The target is subunit 31 of Mediator, the complex that helps regulate transcription by RNA polymerase II, here from the alga Coccomyxa. Its site is mostly helical, mixing hydrophobic and charged side chains, with short loops alongside. Every structure and binding effect that follows is computed, and none is measured in a laboratory.

The target sequence: MAALPDERRRFELELEFINSLANPQYVQWIAQTYGNDTSFLEYLQYLLYWKQPQFAKYIIYPHSLHFLGLLQSPEFRTAVALAPVRELIENQQFFMWQHFRKDRELSHEGSNASADQR

The starting binder, a nanobody numbered sequentially along its chain: EVQLVESGGGLVQPGGSLRLSCAASGGTLGNSAIGWFRQAPGKEREFVAAISKKFGIIAYADSVKGRFTISADNSKNTAYLQMNSLKPEDTAVYYCAKAISVNRYDWGQGTLVTVSS

The predicted pose of the binder on its target:
């Protein structure tokens, strides 16, 4: 923070946001709220640099980068935005369960709280 | 622009079943996200169910969960809503919607479902 405070703060804020994309309910809320906001969509595109190995190693939940990729698709944003956020919890179990279990097996343990975030 | 035509509505007793169809013309449903919405008299239009086969998304409103099933048949260019265990509170005009972009939809004309003794 001290040596390059703006760059370190930017790095930490971006990392926190990307890790939050592990939550499908949050992904849906983003699509519903910001899916037509050009500035926000440009920000999502800018964040794709986190897919480079030197940045991706800091991502706690690798499927966060998968959702970041999906959010680039207008078709994905459109599809995930159709339902109210509350109603996606059940479909989230199917979609998230398959993807999340695979990622946790590869990551050697994540926070237990992330598996129950709803 | 795709035209959507709903059908299959009608009068049914509580506990009964109906199958609604949403046929598309002038274009394809394809990989589009399709939703069913309903509007009871004096109420706002509310979400019922949605499907996107491309992304493996199926969603239901809590009030219809376990009773309704959404599906789509791309070979017939048609989406369906199977409605079982119908209740009087399910009475509404049911609308099919094809999502064009976030919060922007092509709508059908609606089909009336009445659940009454």
């Amino acid at each position: 923070m001290a040596a390059l405070p703006d760059e370190r703060r930017r790095f930490e804020l971006e990392l926190e946001f990307i890790n939050s994309l592990a939550n499908p309910q949050y992904v849906q809320w983003i699509a519903q709220t910001y899916g037509n906001d050009t500035s926000f969509l440009e920000y999502l595109q800018y964040l794709l640099y986190w897919k480079q190995p030197q940045f991706a190693k800091y991502i706690i939940y690798p499927h966060s980068l998968h959702f970041l990729g999906l959010l680039q698709s207008p078709e994905f944003r459109t599809a995930v935005a159709l339902a109210p956020v509350r109603e996606l919890i059940e479909n989230q179990q199917f979609f998230m369960w398959q993807h999340f279990r695979k990622d946790r097996e590869l990551s050697h343990e994540g926070s237990n709280a992330s598996a129950d975030q709803r | 622009e795709v035209q959507l035509v709903e059908s299959g509505g009608g009068l049914v007793q509580p506990g009964g079943s109906l199958r609604l169809s949403c046929a598309a013309s002038g274009g394809t449903l394809g990989n589009s996200a399709i939703g069913w919405f309903r509007q009871a008299p004096g109420k706002e239009r509310e979400f019922v169910a949605a499907i996107s086969k491309k992304f493996g998304i199926i969603a239901y409103a809590d009030s219809v969960k376990g009773r309704f099933t959404i599906s789509a048949d791309n070979s017939k260019n048609t989406a369906y809503l199977q409605m079982n265990s119908l209740k009087p509170e399910d009475t509404a005009v049911y609308y099919c919607a094809k999502a064009i972009s976030v919060n922007r939809y092509d709508w059908g004309q609606g089909t009336l479902v009445t659940v009454s003794s």

At the outset, the binder's CDR2 lays Phe55 against target Leu70, Glu75 and Phe76, and Ile57 against target Ala79 and Val80. Val102 in CDR3 hydrogen-bonds through its backbone to target Thr78, while several other binder residues gather around target Leu82. Every edit is to the binder, and each variant is compared with the parent, the best design so far.

Would changing serine 52 to leucine tighten or loosen the grip on the target? Loosen it, the prediction says. This CDR2 serine only grazes target Ala79, and with leucine no reliable pose emerges. A small polar residue may be all that fits here.

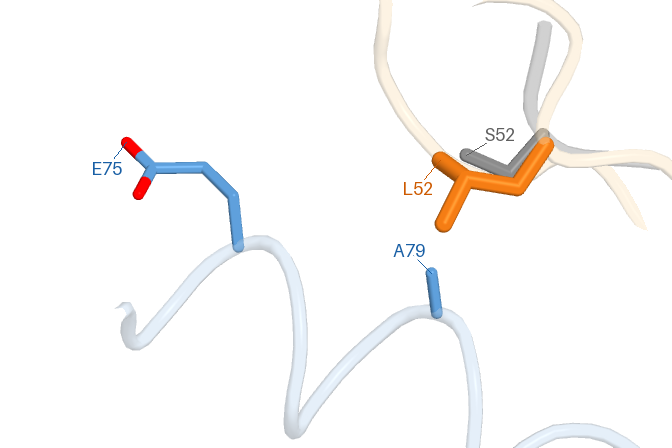
Serine 52 to leucine, laid onto the parent's pose near target Glu75 and Ala79, with the old side chain gray, the new one orange and target residues blue. Here and below, any dashes link polar atoms that lie close in one sampled model; the discussion ignores those that don't recur across predictions.

Should isoleucine 34 to phenylalanine, lysine 54 to alanine and alanine 59 to asparagine together be considered a gain-of-binding variant? No, it is predicted to lose a great deal. In the parent, Ile34 of CDR1 brushes target Leu82, while in CDR2 Lys54 brushes target Glu75 and Ala59 brushes target Ala83, Glu87 and Leu88. The variant has no dependable pose, and the blame cannot be divided among its edits.

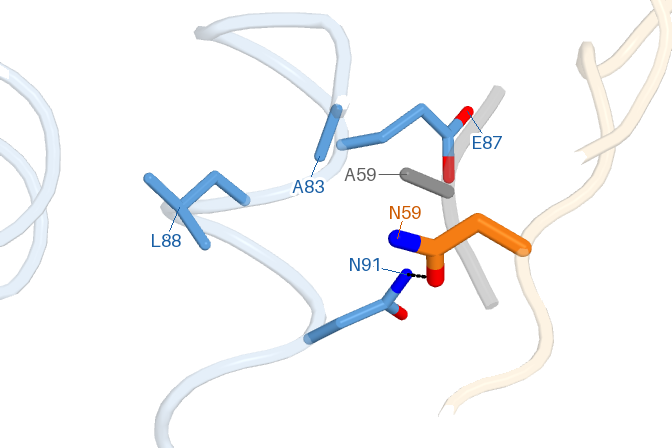
Alanine 59 to asparagine, with target Ala83, Glu87, Leu88 and Asn91.

Does combining serine 52 to leucine, isoleucine 100 to proline and tyrosine 105 to phenylalanine reduce binding? Yes, computed binding falls sharply. In the parent's CDR3, Ile100 skims target Thr78 and Tyr105 rests on target Leu82. With the placement now uncertain and Leu52 already unfavorable alone, we learn little about removing the tyrosine's hydroxyl.

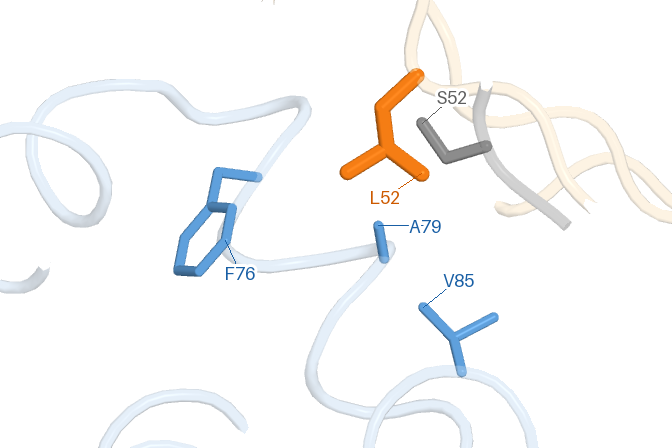
Serine 52 to leucine, with target Phe76, Ala79 and Val85.

How does phenylalanine 55 to leucine alter the way the binder recognises the target? Predicted recognition becomes far worse. The ring spans target Leu70, Glu75 and Phe76, whereas the leucine variant finds no convincing pose. Leucine is hydrophobic too, so the patch probably needs the ring's broad, flat face.

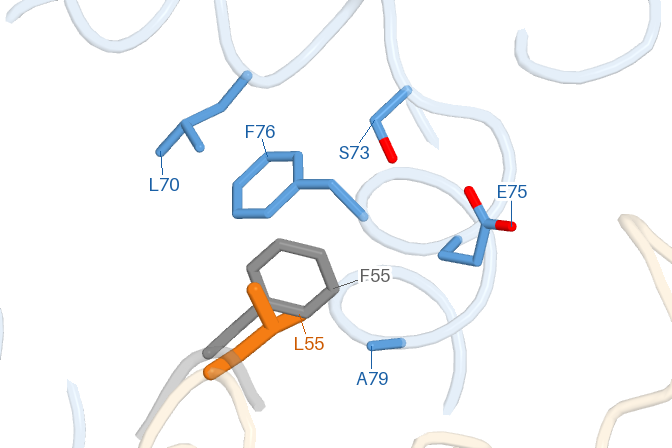
Phenylalanine 55 to leucine, laid onto the parent's pose beside target Leu70, Ser73, Glu75, Phe76 and Ala79.

Is isoleucine 100 to proline, on its own, likely to strengthen binding? No, it is expected to weaken it greatly. The light touch on target Thr78 seems too small a loss to explain why the pose becomes unreliable. Proline restricts the backbone and removes an amide hydrogen, which may distort CDR3.

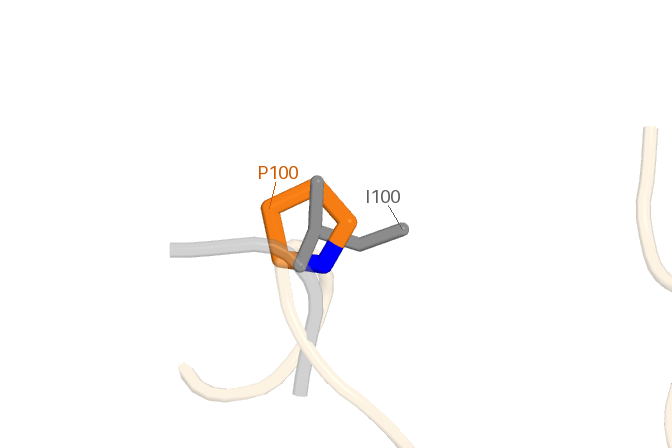
Isoleucine 100 to proline, laid onto the parent's pose, with no target residue near enough to draw.

Does the isoleucine 57 to tryptophan variant outperform the parent at binding? No, it underperforms badly in the prediction. Isoleucine fits against target Ala79 and Val80, and tryptophan leaves no trustworthy pose. Its double ring is plausibly too bulky for that spot.

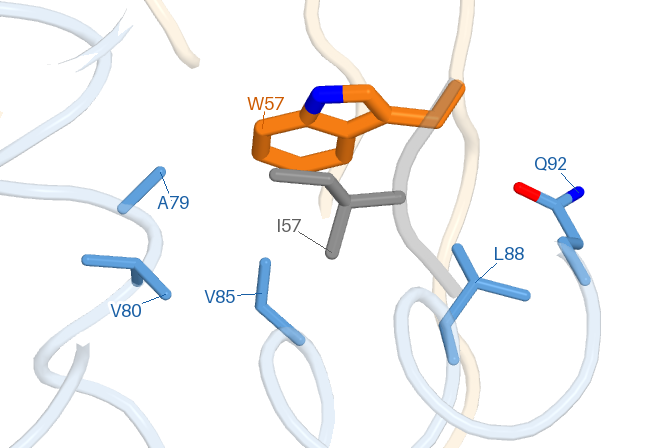
Isoleucine 57 to tryptophan, with target Ala79, Val80, Val85, Leu88 and Gln92.

Would phenylalanine 55 to isoleucine tighten or loosen the grip? The modelled grip loosens severely. As with leucine, the ring's packing on target Leu70, Glu75 and Phe76 gives way to an uncertain placement. Moving the branch point apparently cannot make an aliphatic chain stand in for a ring.

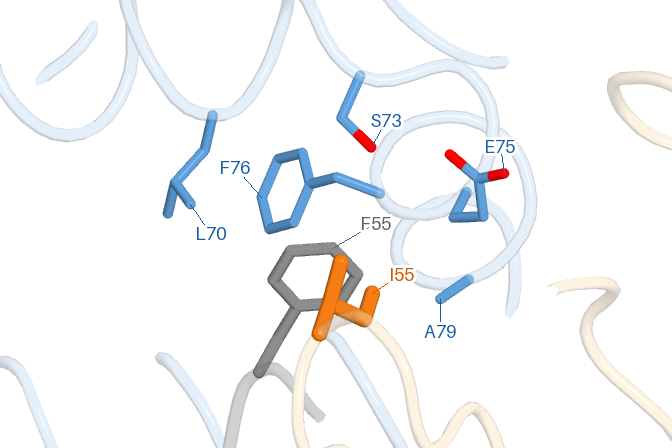
Phenylalanine 55 to isoleucine, with target Leu70, Ser73, Glu75, Phe76 and Ala79.

Should we expect a gain of binding from alanine 33 to leucine, alanine 59 to isoleucine and alanine 99 to valine? No, a large loss is predicted. Ala33 of CDR1 sits on target Ala79, Ala59 lies near target Ala83, Glu87 and Leu88, and Ala99 of CDR3 grazes target Thr78 and Leu82. Enlarging all three leaves no credible pose, perhaps through crowding, though no single edit can be blamed.

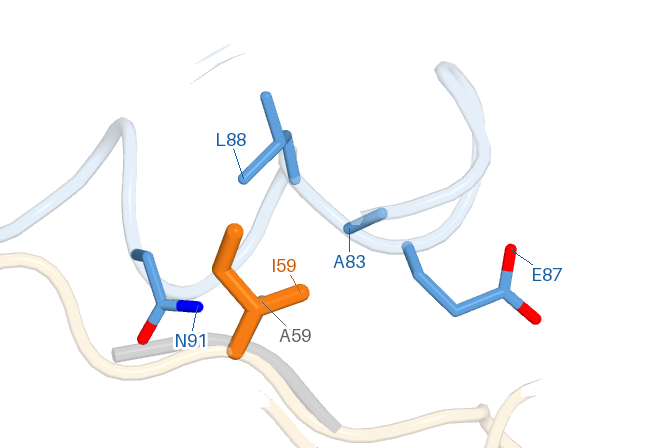
Alanine 59 to isoleucine, laid onto the parent's pose by target Ala83, Glu87, Leu88 and Asn91.

Does alanine 33 to valine reduce binding? No, it increases predicted binding. Valine still packs on target Ala79, but the pose shifts: binder Lys54, Ile57 and Ala59 gain packing on target Glu75, Val85 and Pro84, respectively. Binder Phe37 leaves target Leu82, and binder Lys65 loses its salt bridge to target Glu90. Two extra methyl groups seem to favor a better seating overall, and this variant becomes the parent.

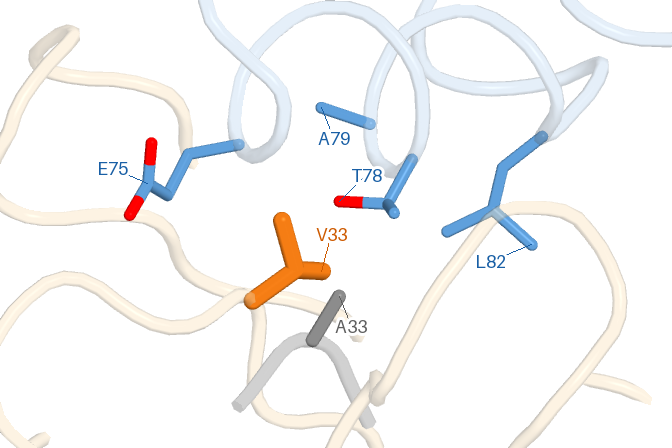
Alanine 33 to valine, with target Glu75, Thr78, Ala79 and Leu82.

How does asparagine 31 to serine alter recognition? In the model, it is essentially unchanged. This CDR1 position trades packing on target Glu75 for a hydrogen bond to it. The exchange appears to be even, so the parent keeps its asparagine.

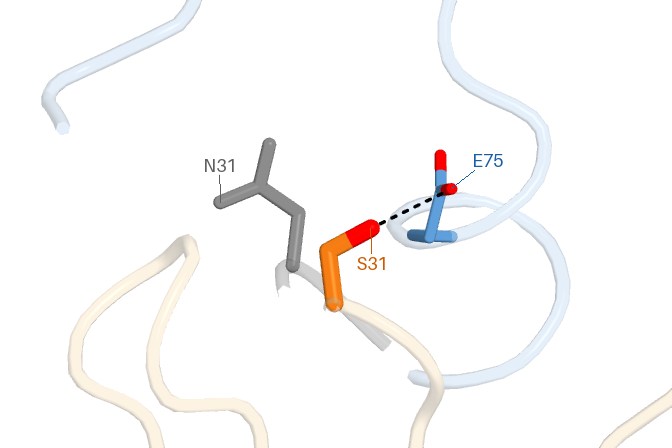
Asparagine 31 to serine, with target Glu75.

Are asparagine 31 to serine, isoleucine 100 to aspartate and serine 101 to glutamate together likely to strengthen binding? Yes, the prediction favors them. Their own contacts are faint: Ser31 only brushes target Glu75, Asp100 skims target Pro74 and Thr78 where isoleucine had no steady partner, and Glu101, like the serine before it, grazes target Asn36 and Thr78.

Elsewhere, binder Val33 and Ser52 now pack on target Glu75, and Ser52 hydrogen-bonds to it. Binder Lys54 loses a salt bridge to that glutamate, and binder Ala99 and Val102 lose packing on target Thr78. Since Ser31 alone was neutral, the acidic CDR3 pair probably contributes, but we cannot separate its members. All three edits carry forward.

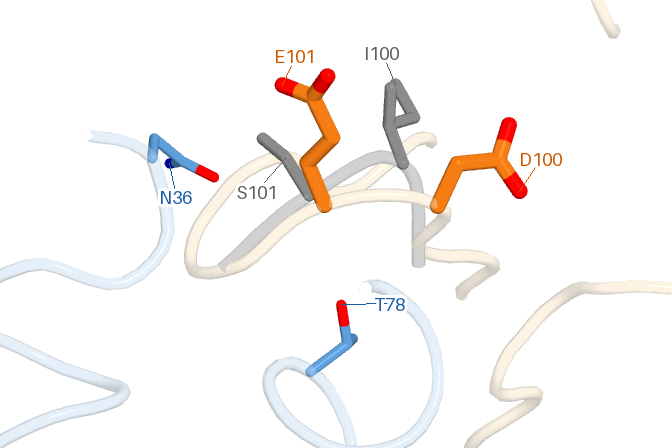
Serine 101 to glutamate and isoleucine 100 to aspartate, with target Asn36 and Thr78.

Does isoleucine 58 to aspartate outperform this new parent? No, its computed binding is weaker. Either CDR2 residue makes only glancing contact with target Leu88, so the effect looks indirect. Target Glu75 loses its contacts with binder Val33 and Ser52, taking a hydrogen bond from binder Ser31 and a salt bridge from Lys54 instead. Replacing a branched hydrophobic residue with a charged one may unsettle CDR2.

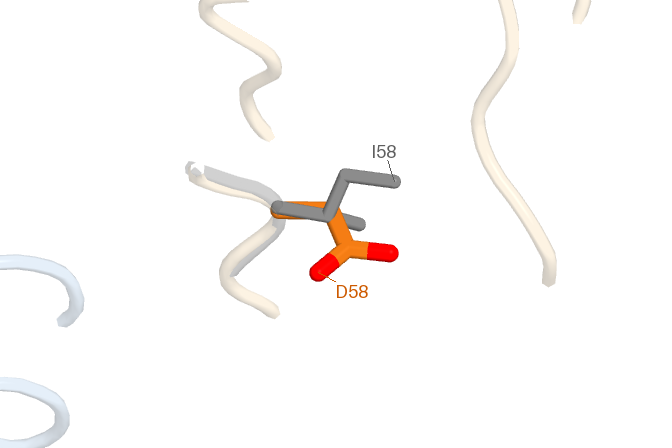
Isoleucine 58 to aspartate, with no target residue near enough to draw.

Would phenylalanine 55 to isoleucine tighten or loosen the grip in the present parent? It loosens the predicted grip again, and this time we can see a pose. Isoleucine keeps target Glu75 and Phe76 but misses Leu70 and Ser73, supporting the idea that the ring's reach matters. Binder Val33 and Ser52 also let go of target Glu75, and the returning Lys54 salt bridge does not appear to compensate.

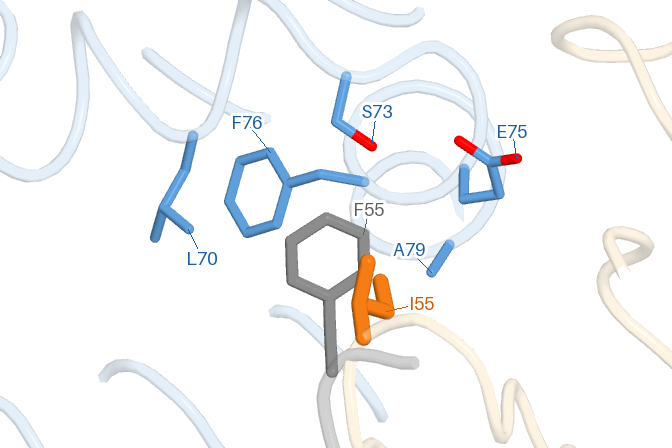
Phenylalanine 55 to isoleucine, with target Leu70, Ser73, Glu75, Phe76 and Ala79.

Should isoleucine 58 to valine be considered a gain-of-binding variant? No, it is predicted to be about neutral. Valine brushes target Leu88 just as isoleucine does. Unlike aspartate, it preserves the branched hydrophobic character, which may be what this position needs. The parent stands.

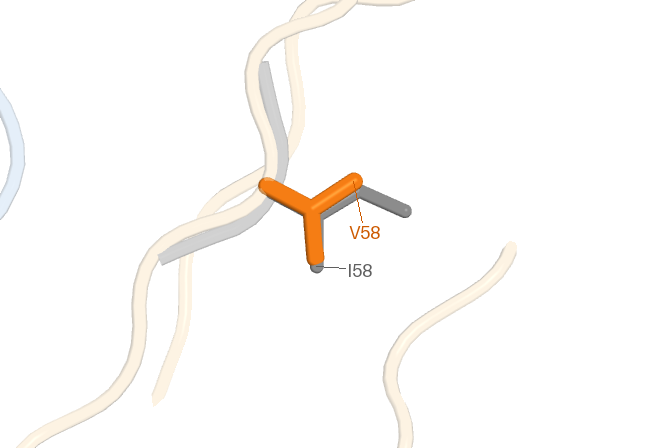
Isoleucine 58 to valine, with no target residue near enough to draw.

Does valine 102 to isoleucine reduce binding? Yes, modelled binding drops steeply. The backbone hydrogen bonds to target Asn36 and Thr78 survive, but packing moves from target Ala31 and Arg77 to Gly35, Asn36 and Ala81. The extra carbon may spoil a close fit, though the contacts alone do not explain so large a loss.

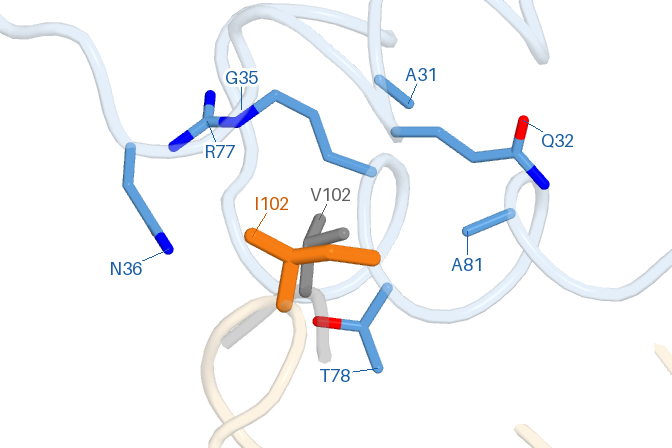
Valine 102 to isoleucine, with target Ala31, Gln32, Gly35, Asn36, Arg77, Thr78 and Ala81.

How does serine 32 to glycine alter recognition? Predicted recognition improves. The CDR1 serine hardly reaches target Glu75, whereas glycine hydrogen-bonds to it through the backbone. Binder Glu101 also gains a backbone hydrogen bond to target Thr78, while binder Val33 gives up its packing on target Glu75. Glycine's flexibility plausibly lets the main chain turn toward the glutamate, and the edit is kept.

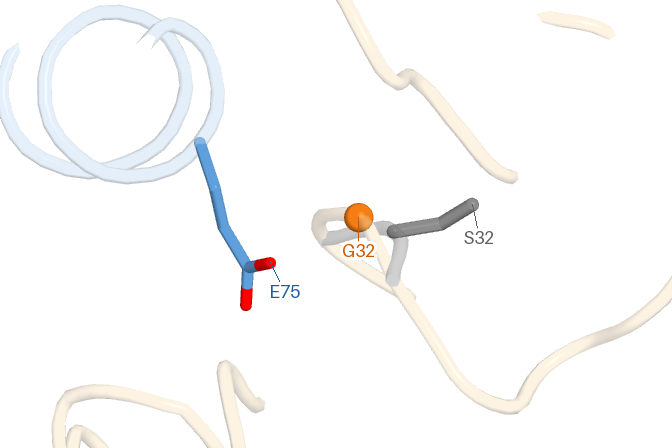
Serine 32 to glycine, with target Glu75.

That variant is the best overall, carrying Ser31, Gly32, Val33, Asp100 and Glu101. It is predicted to bind far better than the start, with a confidently modelled interface.

Its sequence: EVQLVESGGGLVQPGGSLRLSCAASGGTLGSGVIGWFRQAPGKEREFVAAISKKFGIIAYADSVKGRFTISADNSKNTAYLQMNSLKPEDTAVYYCAKADEVNRYDWGQGTLVTVSS

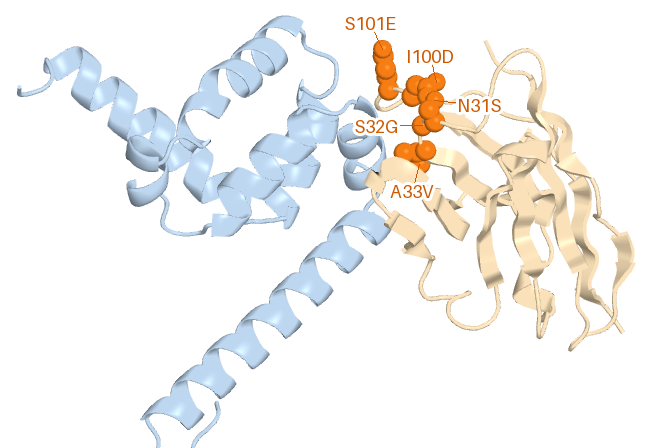
The final complex, with the target pale blue, the binder pale orange and side chains that differ from the start as orange spheres.

So what does this target want from a binder? The predictions favor surrounding target Glu75 with hydrogen bonds from Ser52 and the Gly32 backbone, plus packing from Lys54. They favor an aromatic ring at binder position 55, covering target Leu70, Ser73, Glu75 and Phe76. They also favor modest hydrophobic side chains: Val33 on target Thr78 and Ala79, Ile57 on target Phe76 and Val85, and Val102 on target Ala31 and Arg77. Binder Phe47 and Ala59 cover target Pro84, while the CDR3 backbone at 101 and 102 holds target Thr78, with 102 also bonding to target Asn36.

Binder position 58 accepts isoleucine or valine, and acidic residues at 100 and 101 are supported only in combination. The predictions argue against extra bulk at 52, 57 or 102, leucine or isoleucine at 55, aspartate at 58 and proline at 100. Binder Asp62 remains close to the like-charged target Glu87, a possible repulsion that no variant tests.